Designing a minibinder against a bacterial protein tyrosine phosphatase

The target is a bacterial protein tyrosine phosphatase: MKRVLFVCHGNICRSPMAACVLRHLAREKGVEEDALRIDSAATSADELGSPIYPPARRTLEAHGVASDAHRATRLTAKDYDRYDYLLGMDGYNIGNMGRILGKDPQGKVHRLLDFTHNPRDIDDPWYTDDFETTFRDVSEGCEALLAQMGF

The starting binder is a 78-residue miniprotein: DDEDDELELGFLVRFYFKVVKMARKRKGKGHASNPKMIKNLKQLRKRLEKLVKRNPKLAPEANEIIKEVEKLIKKLEQ

Backbone model:
């Protein structure tokens, strides 16, 4: 079993979108449901308990990706030992994850797009209002991540 | 649907109050921080306007916030 935690600032746009996309792509590839544990969390308390932001959910649905029930939760230091991959969306996420998690002796912390041939940040659609670009970026990263994990 | 649109409005209203709180904390810091805050407020206005177009039932509440956003933008631009 591979254990993946996607992390962004509020846990209402990028990280829950990435979780939904990874689950969808894994299902398409015939990956057994007990082969992957997929969760998401926030670096902040801004939106704790909130569901996925409706424009993000609508974007997933427009691409045929199921959006599961979601409530924003906060990243904790205990999460370091609970997951094999702790994946931020941008450099700000990585910095904040370092403050919460501490040292990364096993090399678990990455940006999602670091697994691609074009490592870069995923812009926050809260500010860009561009959920289609976010969807394409998380999809690119999730494809690369599945290959990285051997799927 | 109306429940989804009301939820979306809730996110936008919470963001507005976060920006107002940040504007109060930045009082006296000068004009260097204003361009980013103005950009965020203009984006918030656009989102509220799109929401009202999709669901006119939300216009009374959303337009109150749009009016306050416009006042704050003008204040920060001066």
């Amino acid at each position: 079993m591979k254990r993946v935690l996607f992390v962004c600032h509020g846990n209402i746009c990028r990280s829950p979108m990435a979780a939904c996309v990874l689950r969808h792509l894994a299902r398409e590839k015939g990956v057994e449901e007990d082969a992957l544990r997929i969760d998401s969390a926030a670096t902040s308390a801004d939106e704790l308990g909130s569901p996925i932001y409706p424009p993000a959910r609508r974007t997933l649905e427009a691409h045929g990706v199921a959006s599961d029930a979601h409530r924003a939760t906060r990243l904790t230091a205990k999460d370091y030992d609970r997951y094999d991959y702790l994946l931020g969306m941008d450099g700000y996420n990585i910095g904040n994850m370092g403050r919460i998690l501490g040292k990364d002796p096993q090399g678990k912390v990455h940006r999602l797009l670091d697994f691609t041939h074009n490592p870069r940040d995923i812009d926050d659609p809260w500010y860009t209002d561009d959920f289609e670009t976010t969807f394409r970026d998380v999809s690119e990263g999730c494809e690369a991540l599945l290959a990285q994990m051997g799927f | 649907d109306d429940e989804d649109d009301e939820l979306e409005l809730g996110f936008l209203v919470r963001f507005y109050f976060k920006v107002v709180k940040m504007a109060r904390k930045r009082k006296g810091k000068g004009h260097a921080s204003n361009p980013k805050m103005i950009k965020n407020l203009k984006q918030l206005r656009k989102r509220l306007e799109k929401l009202v177009k999709r669901n006119p039932k939300l216009a009374p509440e959303a337009n109150e916030i749009i009016k306050e956003v416009e006042k704050l933008i003008k204040k920060l631009e001066q």

The site on the target combines aromatic and nonpolar residues (Ile12, Pro51, Tyr53, Pro54, Pro55, Trp126 and Tyr127) with acidic Asp46, Glu47 and Asp129 and basic Arg57 and Arg58. The binder meets it with its first and second helices.

All structures and binding outcomes here are computed predictions, and none comes from an experiment. Every edit is to the binder, and each design is made from and compared with the parent sequence, meaning the best design up to that point.

1. Problem: In the first helix, binder Phe11 nestles among target Ile12, Glu47, Ser50, Pro51, Tyr53, Pro54 and Trp126, while binder Phe15 rests against target Trp126 and Tyr127. What happens on changing phenylalanine 11 to glutamate and phenylalanine 15 to arginine? Solution: Predicted affinity decreases sharply, and the parent sequence stays. The binder can no longer be placed reliably on the target. Putting charges against a largely nonpolar surface is the likely cause, though either edit could be responsible.

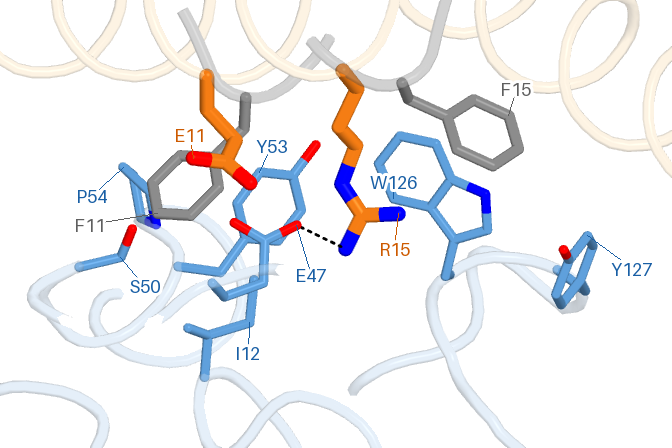
Phenylalanine 11 to glutamate and phenylalanine 15 to arginine, with old side chains gray, new ones orange and target residues, including Tyr53, Trp126 and Tyr127, blue. Dashes in these pictures mark polar contacts in a single prediction; the text follows the consensus of the predictions, so the two can differ.

2. Problem: Binder Asp5 only grazes target Arg58, and binder Phe15 lies against target Trp126 and Tyr127. How does the design fare with aspartate 5 to alanine and phenylalanine 15 to isoleucine? Solution: It is a poorer predicted binder and is set aside. Binder Ala5 makes no lasting contact, and Ile15 reaches only target Trp126, which binder Phe11 stops touching. New contacts elsewhere, including binder Leu12 against that tryptophan, do not compensate. Isoleucine may be too short to span the aromatic pair, but its effect is not isolated.

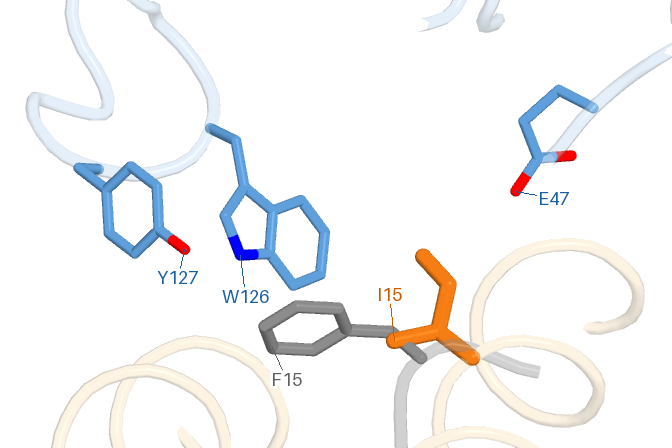
Phenylalanine 15 to isoleucine, with target Glu47, Trp126 and Tyr127.

3. Problem: Binder Leu7 leans on target Pro51 and Pro54, and binder Phe15 on target Trp126 and Tyr127. What follows from leucine 7 to phenylalanine with phenylalanine 15 to proline? Solution: Predicted binding is far weaker, so neither edit is kept. No trustworthy bound arrangement emerges. Proline lacks the backbone hydrogen bond donor a helix needs and may distort the first helix, although crowding at position 7 could also contribute.

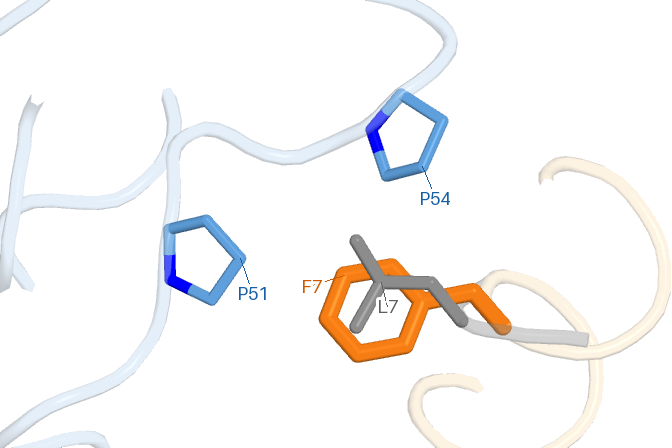
Leucine 7 to phenylalanine, beside target Pro51 and Pro54.

4. Problem: The ring of binder Phe11 sits in the patch around target Ile12, Tyr53 and Trp126. What does phenylalanine 11 to arginine do alone? Solution: Predicted binding is greatly reduced, and the edit is dropped. The binder's position on the target becomes uncertain. A flexible, charged side chain is probably a poor match for the space the ring fills.

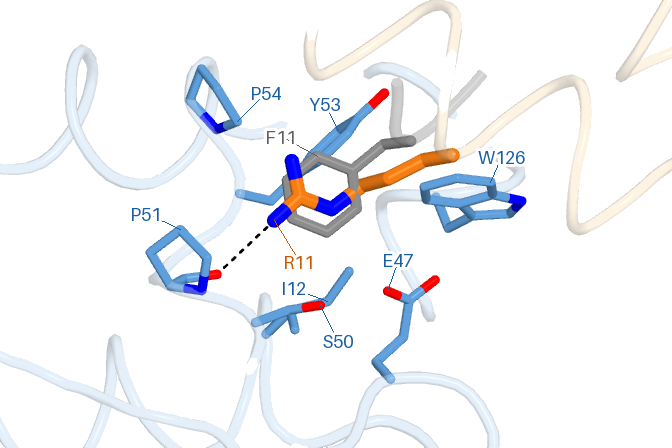
Phenylalanine 11 to arginine, among target residues including Ile12, Tyr53 and Trp126.

5. Problem: Binder Glu8, in the first helix, touches target Tyr53, Pro54 and Pro55 and forms a salt bridge with target Arg58. What comes of glutamate 8 to tryptophan? Solution: Predicted binding is essentially unchanged, and the parent sequence keeps glutamate. The tryptophan lies against the same residues and hydrogen bonds to target Tyr53, while binder Asp4 picks up a salt bridge to target Arg58. These gains may offset the lost charge pair.

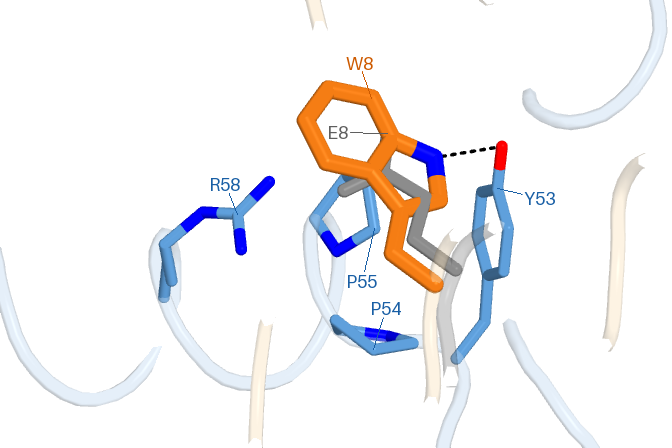
Glutamate 8 to tryptophan, with target Tyr53, Pro54, Pro55 and Arg58.

6. Problem: Binder Phe11 occupies the patch around target Tyr53, and a turn along the helix, binder Arg14 pairs with target Glu47. What is the effect of phenylalanine 11 to methionine plus arginine 14 to tyrosine? Solution: The design is a much poorer predicted binder and is discarded. Methionine retains only target Ile12, Pro51 and Tyr53, tyrosine just brushes target Asp46, and binder Phe15 loses target Tyr127. Thinner packing and the missing salt bridge could both matter.

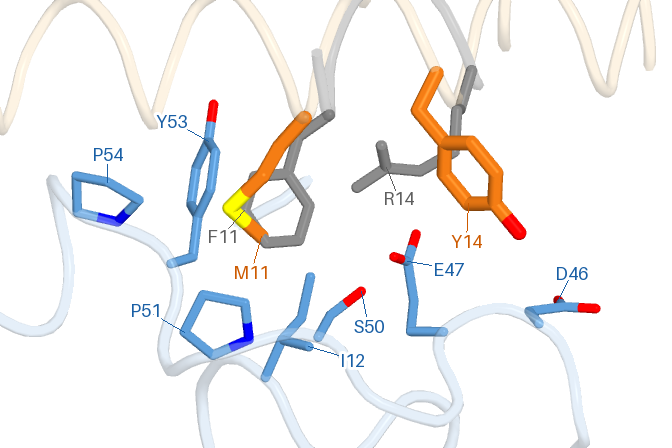
Phenylalanine 11 to methionine and arginine 14 to tyrosine, with target residues including Ile12, Asp46, Glu47 and Tyr53.

7. Problem: Binder Asp4 forms a salt bridge with target Arg57, while binder Arg54, in the second helix, sits near the like charge of target Arg58. What if both charges are reversed, aspartate 4 to lysine and arginine 54 to aspartate? Solution: Predicted affinity decreases steeply, and the parent sequence stands. There is no dependable model of the complex to inspect. Lysine may be repelled by the target's arginines, but the edit at position 54 cannot be cleared of blame.

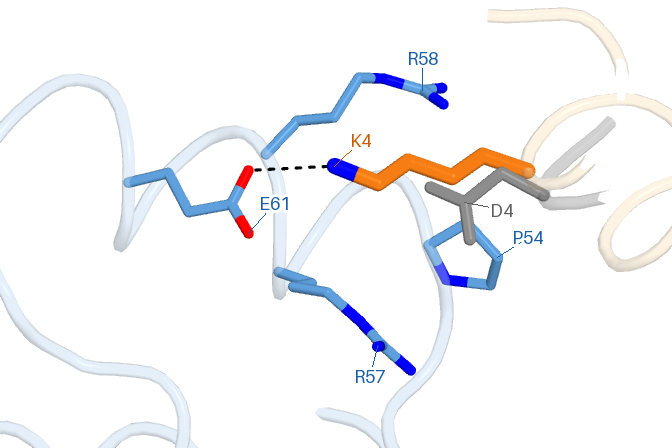
Aspartate 4 to lysine, with target Pro54, Arg57, Arg58 and Glu61.

8. Problem: Binder Lys18, in the first helix, makes a salt bridge with target Asp46. What does lysine 18 to arginine bring? Solution: Predicted binding is improved, and this design becomes the parent sequence. Arginine bridges to both target Asp46 and Glu47, resting against the aspartate and hydrogen bonding to its backbone. Binder Asp4 also gains a salt bridge with target Arg58. The broad guanidinium group probably engages this acidic loop more fully than lysine's amine can.

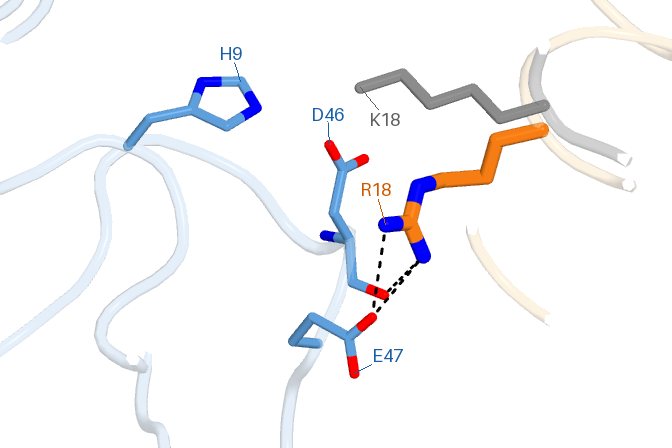
Lysine 18 to arginine, with target His9, Asp46 and Glu47.

9. Problem: In the second helix, binder Lys50 pairs with target Asp129. How does lysine 50 to serine turn out? Solution: Predicted affinity stays about level, and lysine is retained. Serine has no persistent partner, and binder Gln43 now touches target Tyr127. The salt bridge seems to be worth little, as is common for charge pairs open to water.

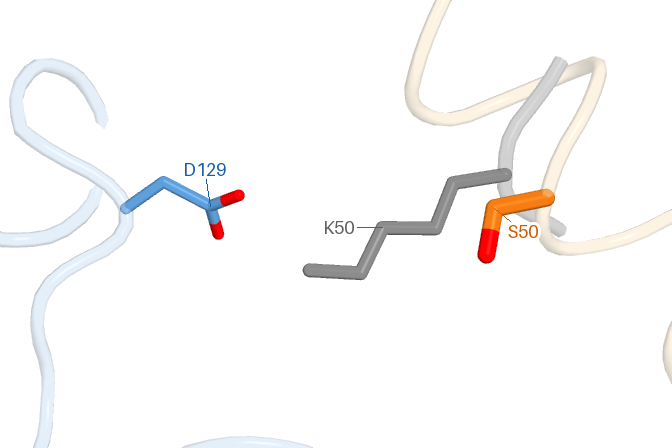
Lysine 50 to serine, with target Asp129.

10. Problem: Binder Asp4 now touches target Pro54 and pairs with target Arg57 and Arg58, while binder Phe11 fills the patch around target Tyr53. What results from aspartate 4 to phenylalanine and phenylalanine 11 to leucine? Solution: Predicted binding is much weaker, and both edits are dropped. The new ring lies against target Pro54 and Arg57 without the salt bridges, and leucine reaches only target Tyr53. Either loss could account for the result.

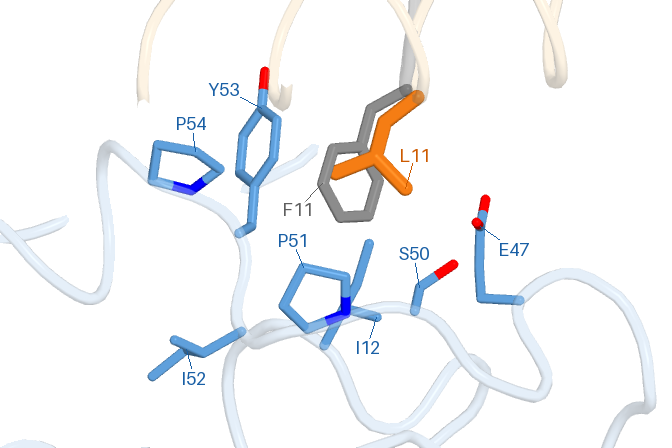
Phenylalanine 11 to leucine, with target residues including Ile12, Pro51, Tyr53 and Pro54.

11. Problem: Binder Phe15 covers target Trp126 and Tyr127, and binder Arg18 engages target Asp46 and Glu47. What about phenylalanine 15 to lysine with arginine 18 to glutamate? Solution: This is a far poorer predicted binder, so the parent sequence remains. Lysine touches only target Trp126, which binder Phe11 loses, and glutamate faces the acidic loop. Repulsion and reduced aromatic packing probably outweigh new hydrogen bonds from binder Asn40 and Gln43 to that tryptophan.

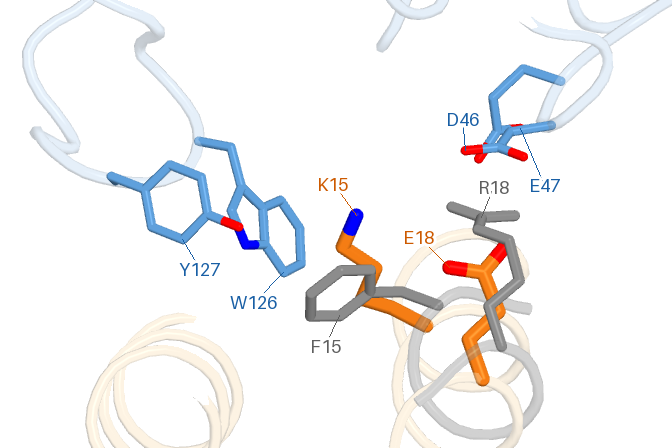
Arginine 18 to glutamate and phenylalanine 15 to lysine, with target Asp46, Glu47, Trp126 and Tyr127.

12. Problem: Besides its nonpolar neighbours, binder Phe11 touches target Glu47 and Ser50. How does phenylalanine 11 to asparagine fare? Solution: Predicted affinity decreases, and phenylalanine stays. Asparagine hydrogen bonds to target Glu47 and still meets target Tyr53 and Trp126, but gives up the rest of the patch. The hydrogen bond may partly make up for the missing ring.

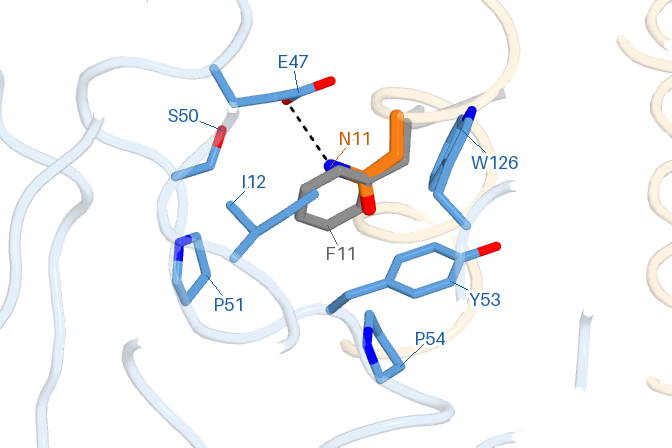
Phenylalanine 11 to asparagine, with target residues including Glu47, Tyr53 and Trp126.

13. Problem: Binder Arg47, in the second helix, hydrogen bonds to the backbone of target Pro125 and Trp126, lies against that tryptophan and pairs with target Asp129. Binder Phe11 spans the patch around target Tyr53. What do phenylalanine 11 to leucine and arginine 47 to glycine do together? Solution: Predicted binding is sharply reduced, and neither is carried forward. Leucine contacts only target Tyr53, and glycine makes no stable contact. The lost ring may be enough to explain this, though glycine can also loosen a helix.

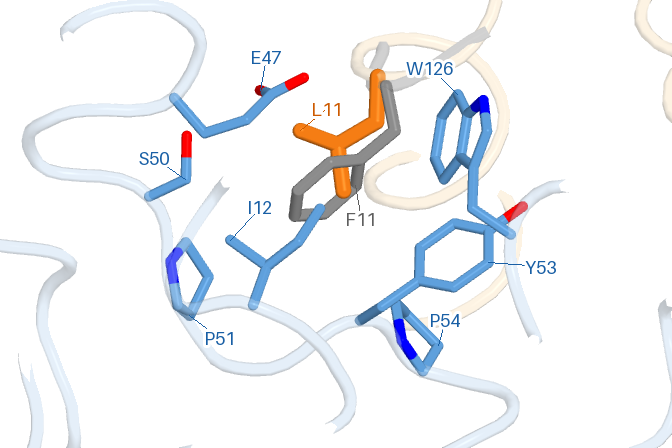
Phenylalanine 11 to leucine, with target residues including Ile12, Tyr53 and Trp126.

14. Problem: Binder Leu7 rests on target Pro51 and Pro54, and binder Arg47 engages target Pro125, Trp126 and Asp129. What happens with leucine 7 to glutamine and arginine 47 to serine? Solution: Predicted binding is about the same, and the parent sequence is kept. Glutamine only skims the prolines, and serine has no lasting hold on the target. The lost contacts would suggest a penalty, so apparently neither original side chain is essential.

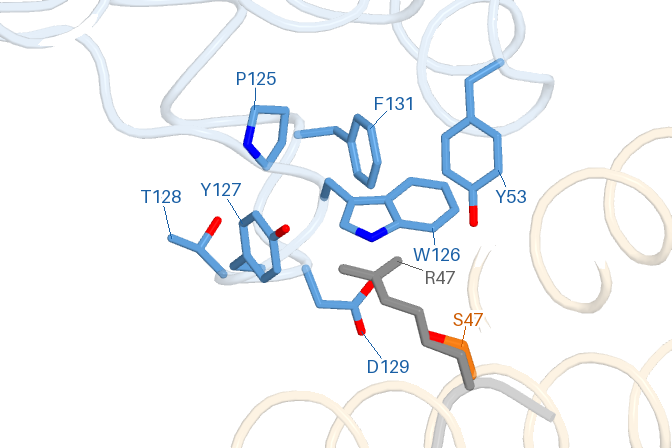
Arginine 47 to serine, with target residues including Pro125, Trp126 and Asp129.

15. Problem: Binder Arg14 forms a salt bridge with target Glu47, and binder Arg54 lies close to target Arg58. What is the result of arginine 14 to phenylalanine and arginine 54 to glutamate? Solution: Predicted affinity decreases greatly, and the edits are discarded. Phenylalanine touches target Glu47 but cannot pair with its charge, the new glutamate finds no steady partner, and binder Asn40 loses target Tyr127. The broken salt bridge is a plausible cause, though the edits are not separated.

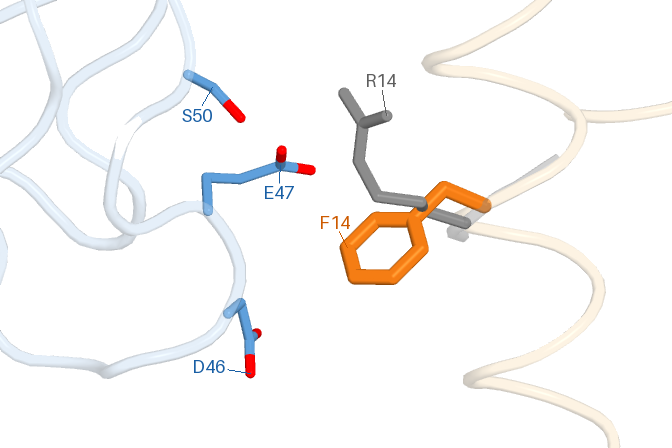
Arginine 14 to phenylalanine, with target Asp46, Glu47 and Ser50.

16. Problem: Binder Phe11 reaches from target Ile12 and Pro51 to Tyr53 and Trp126. What does phenylalanine 11 to leucine do by itself? Solution: Predicted binding is far weaker, and the ring stays. Leucine again keeps only target Tyr53, and new hydrogen bonds from binder Arg14, Asn40 and Gln43 do not rescue it. This edit could alone explain designs 10 and 13. Since polar asparagine costs less, shape and specific contacts seem to matter here more than hydrophobicity alone.

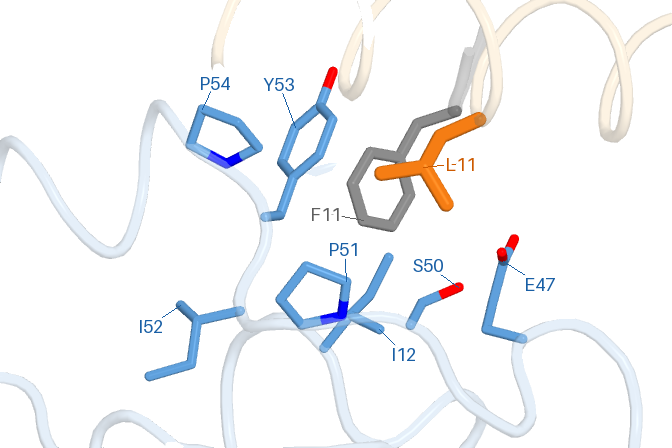
Phenylalanine 11 to leucine, with target residues including Ile12, Pro51, Ile52 and Tyr53.

17. Problem: Binder Lys50 still forms its salt bridge with target Asp129. What follows from lysine 50 to asparagine? Solution: Predicted binding is effectively unchanged, so the edit is not adopted. Asparagine makes no sustained contact with the target. As with serine, the charge pair appears dispensable.

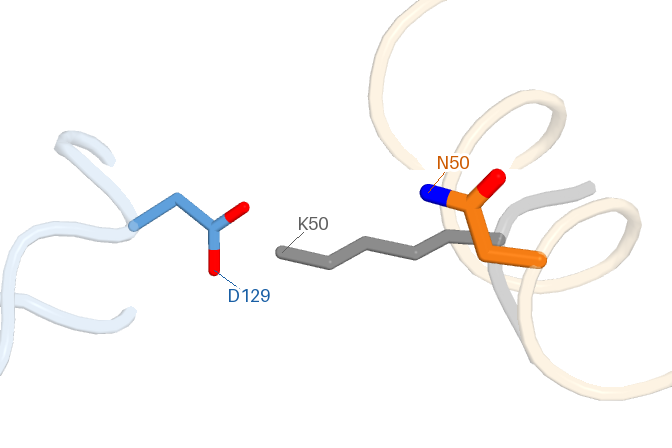
Lysine 50 to asparagine, with target Asp129.

18. Problem: Binder Tyr16, in the first helix, has no regular contact with the target, while binder Arg47 meets target Pro125, Trp126 and Asp129. How do tyrosine 16 to phenylalanine and arginine 47 to lysine fare? Solution: The design is a better predicted binder and becomes the parent sequence. Binder Phe16 also stays off the target. Lysine keeps only the packing and backbone hydrogen bond with target Trp126, and binder Gln43 replaces Asn40 against target Tyr127. These contacts do not clearly explain the gain, and neither edit can be credited alone.

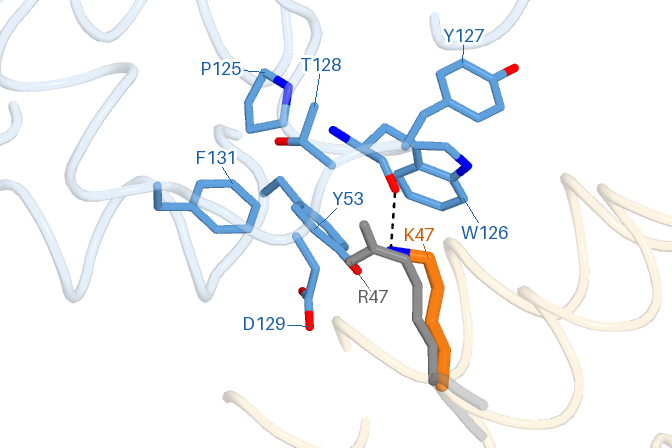
Arginine 47 to lysine, with target residues including Pro125, Trp126, Tyr127 and Asp129.

19. Problem: Binder Lys46, in the second helix, makes no consistent contact with the target. What does lysine 46 to arginine do? Solution: Predicted affinity is about unchanged, and lysine stays. Arginine does not engage the target either, which probably explains why this swap between positive residues matters so little.

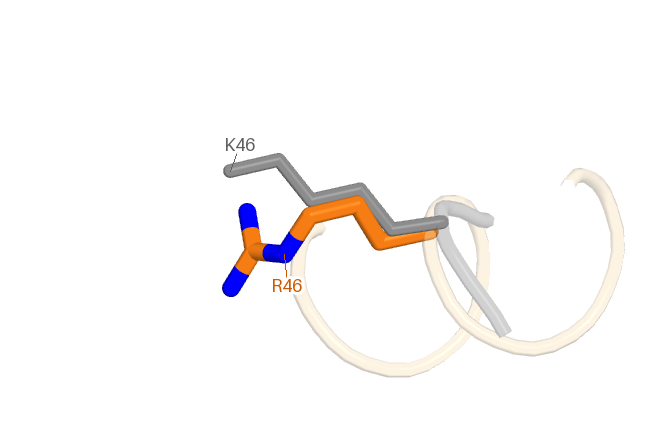
Lysine 46 to arginine, with no target residue near enough to draw.

The best design overall is design 18, a better predicted binder than the start, with a confidently modelled interface. It carries tyrosine 16 to phenylalanine, lysine 18 to arginine and arginine 47 to lysine.

Its sequence is: DDEDDELELGFLVRFFFRVVKMARKRKGKGHASNPKMIKNLKQLRKKLEKLVKRNPKLAPEANEIIKEVEKLIKKLEQ

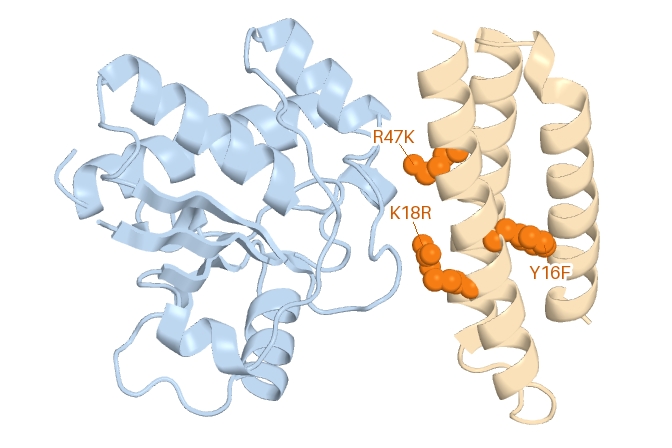
The whole final complex, with the target pale blue, the binder pale orange and side chains that differ from the start as orange spheres.

The predictions favor a binder whose first helix carries the interface, centred on phenylalanine at position 11 in the patch around target Ile12, Pro51, Tyr53, Pro54 and Trp126. Every design that replaces this ring has weaker predicted binding. Binder Phe15, across target Trp126 and Tyr127, also looks worth keeping, although it is only ever changed alongside another residue.

Around these rings, the predictions favor complementary charges. Arginine at position 18 suits target Asp46 and Glu47 better than lysine does. Evidence from paired edits also supports binder Arg14 facing target Glu47, and binder Asp4 facing target Arg57 and Arg58. Binder Phe16 and Lys47 are favored as a pair, while positions 7, 8, 46, 47 and 50 each accept some substitution with little predicted effect.

The changes to avoid, by these predictions, are replacing the ring at position 11, even with leucine, putting a charge or proline at position 15, and placing like charges opposite the target's acidic loop or at position 4 beside its arginines.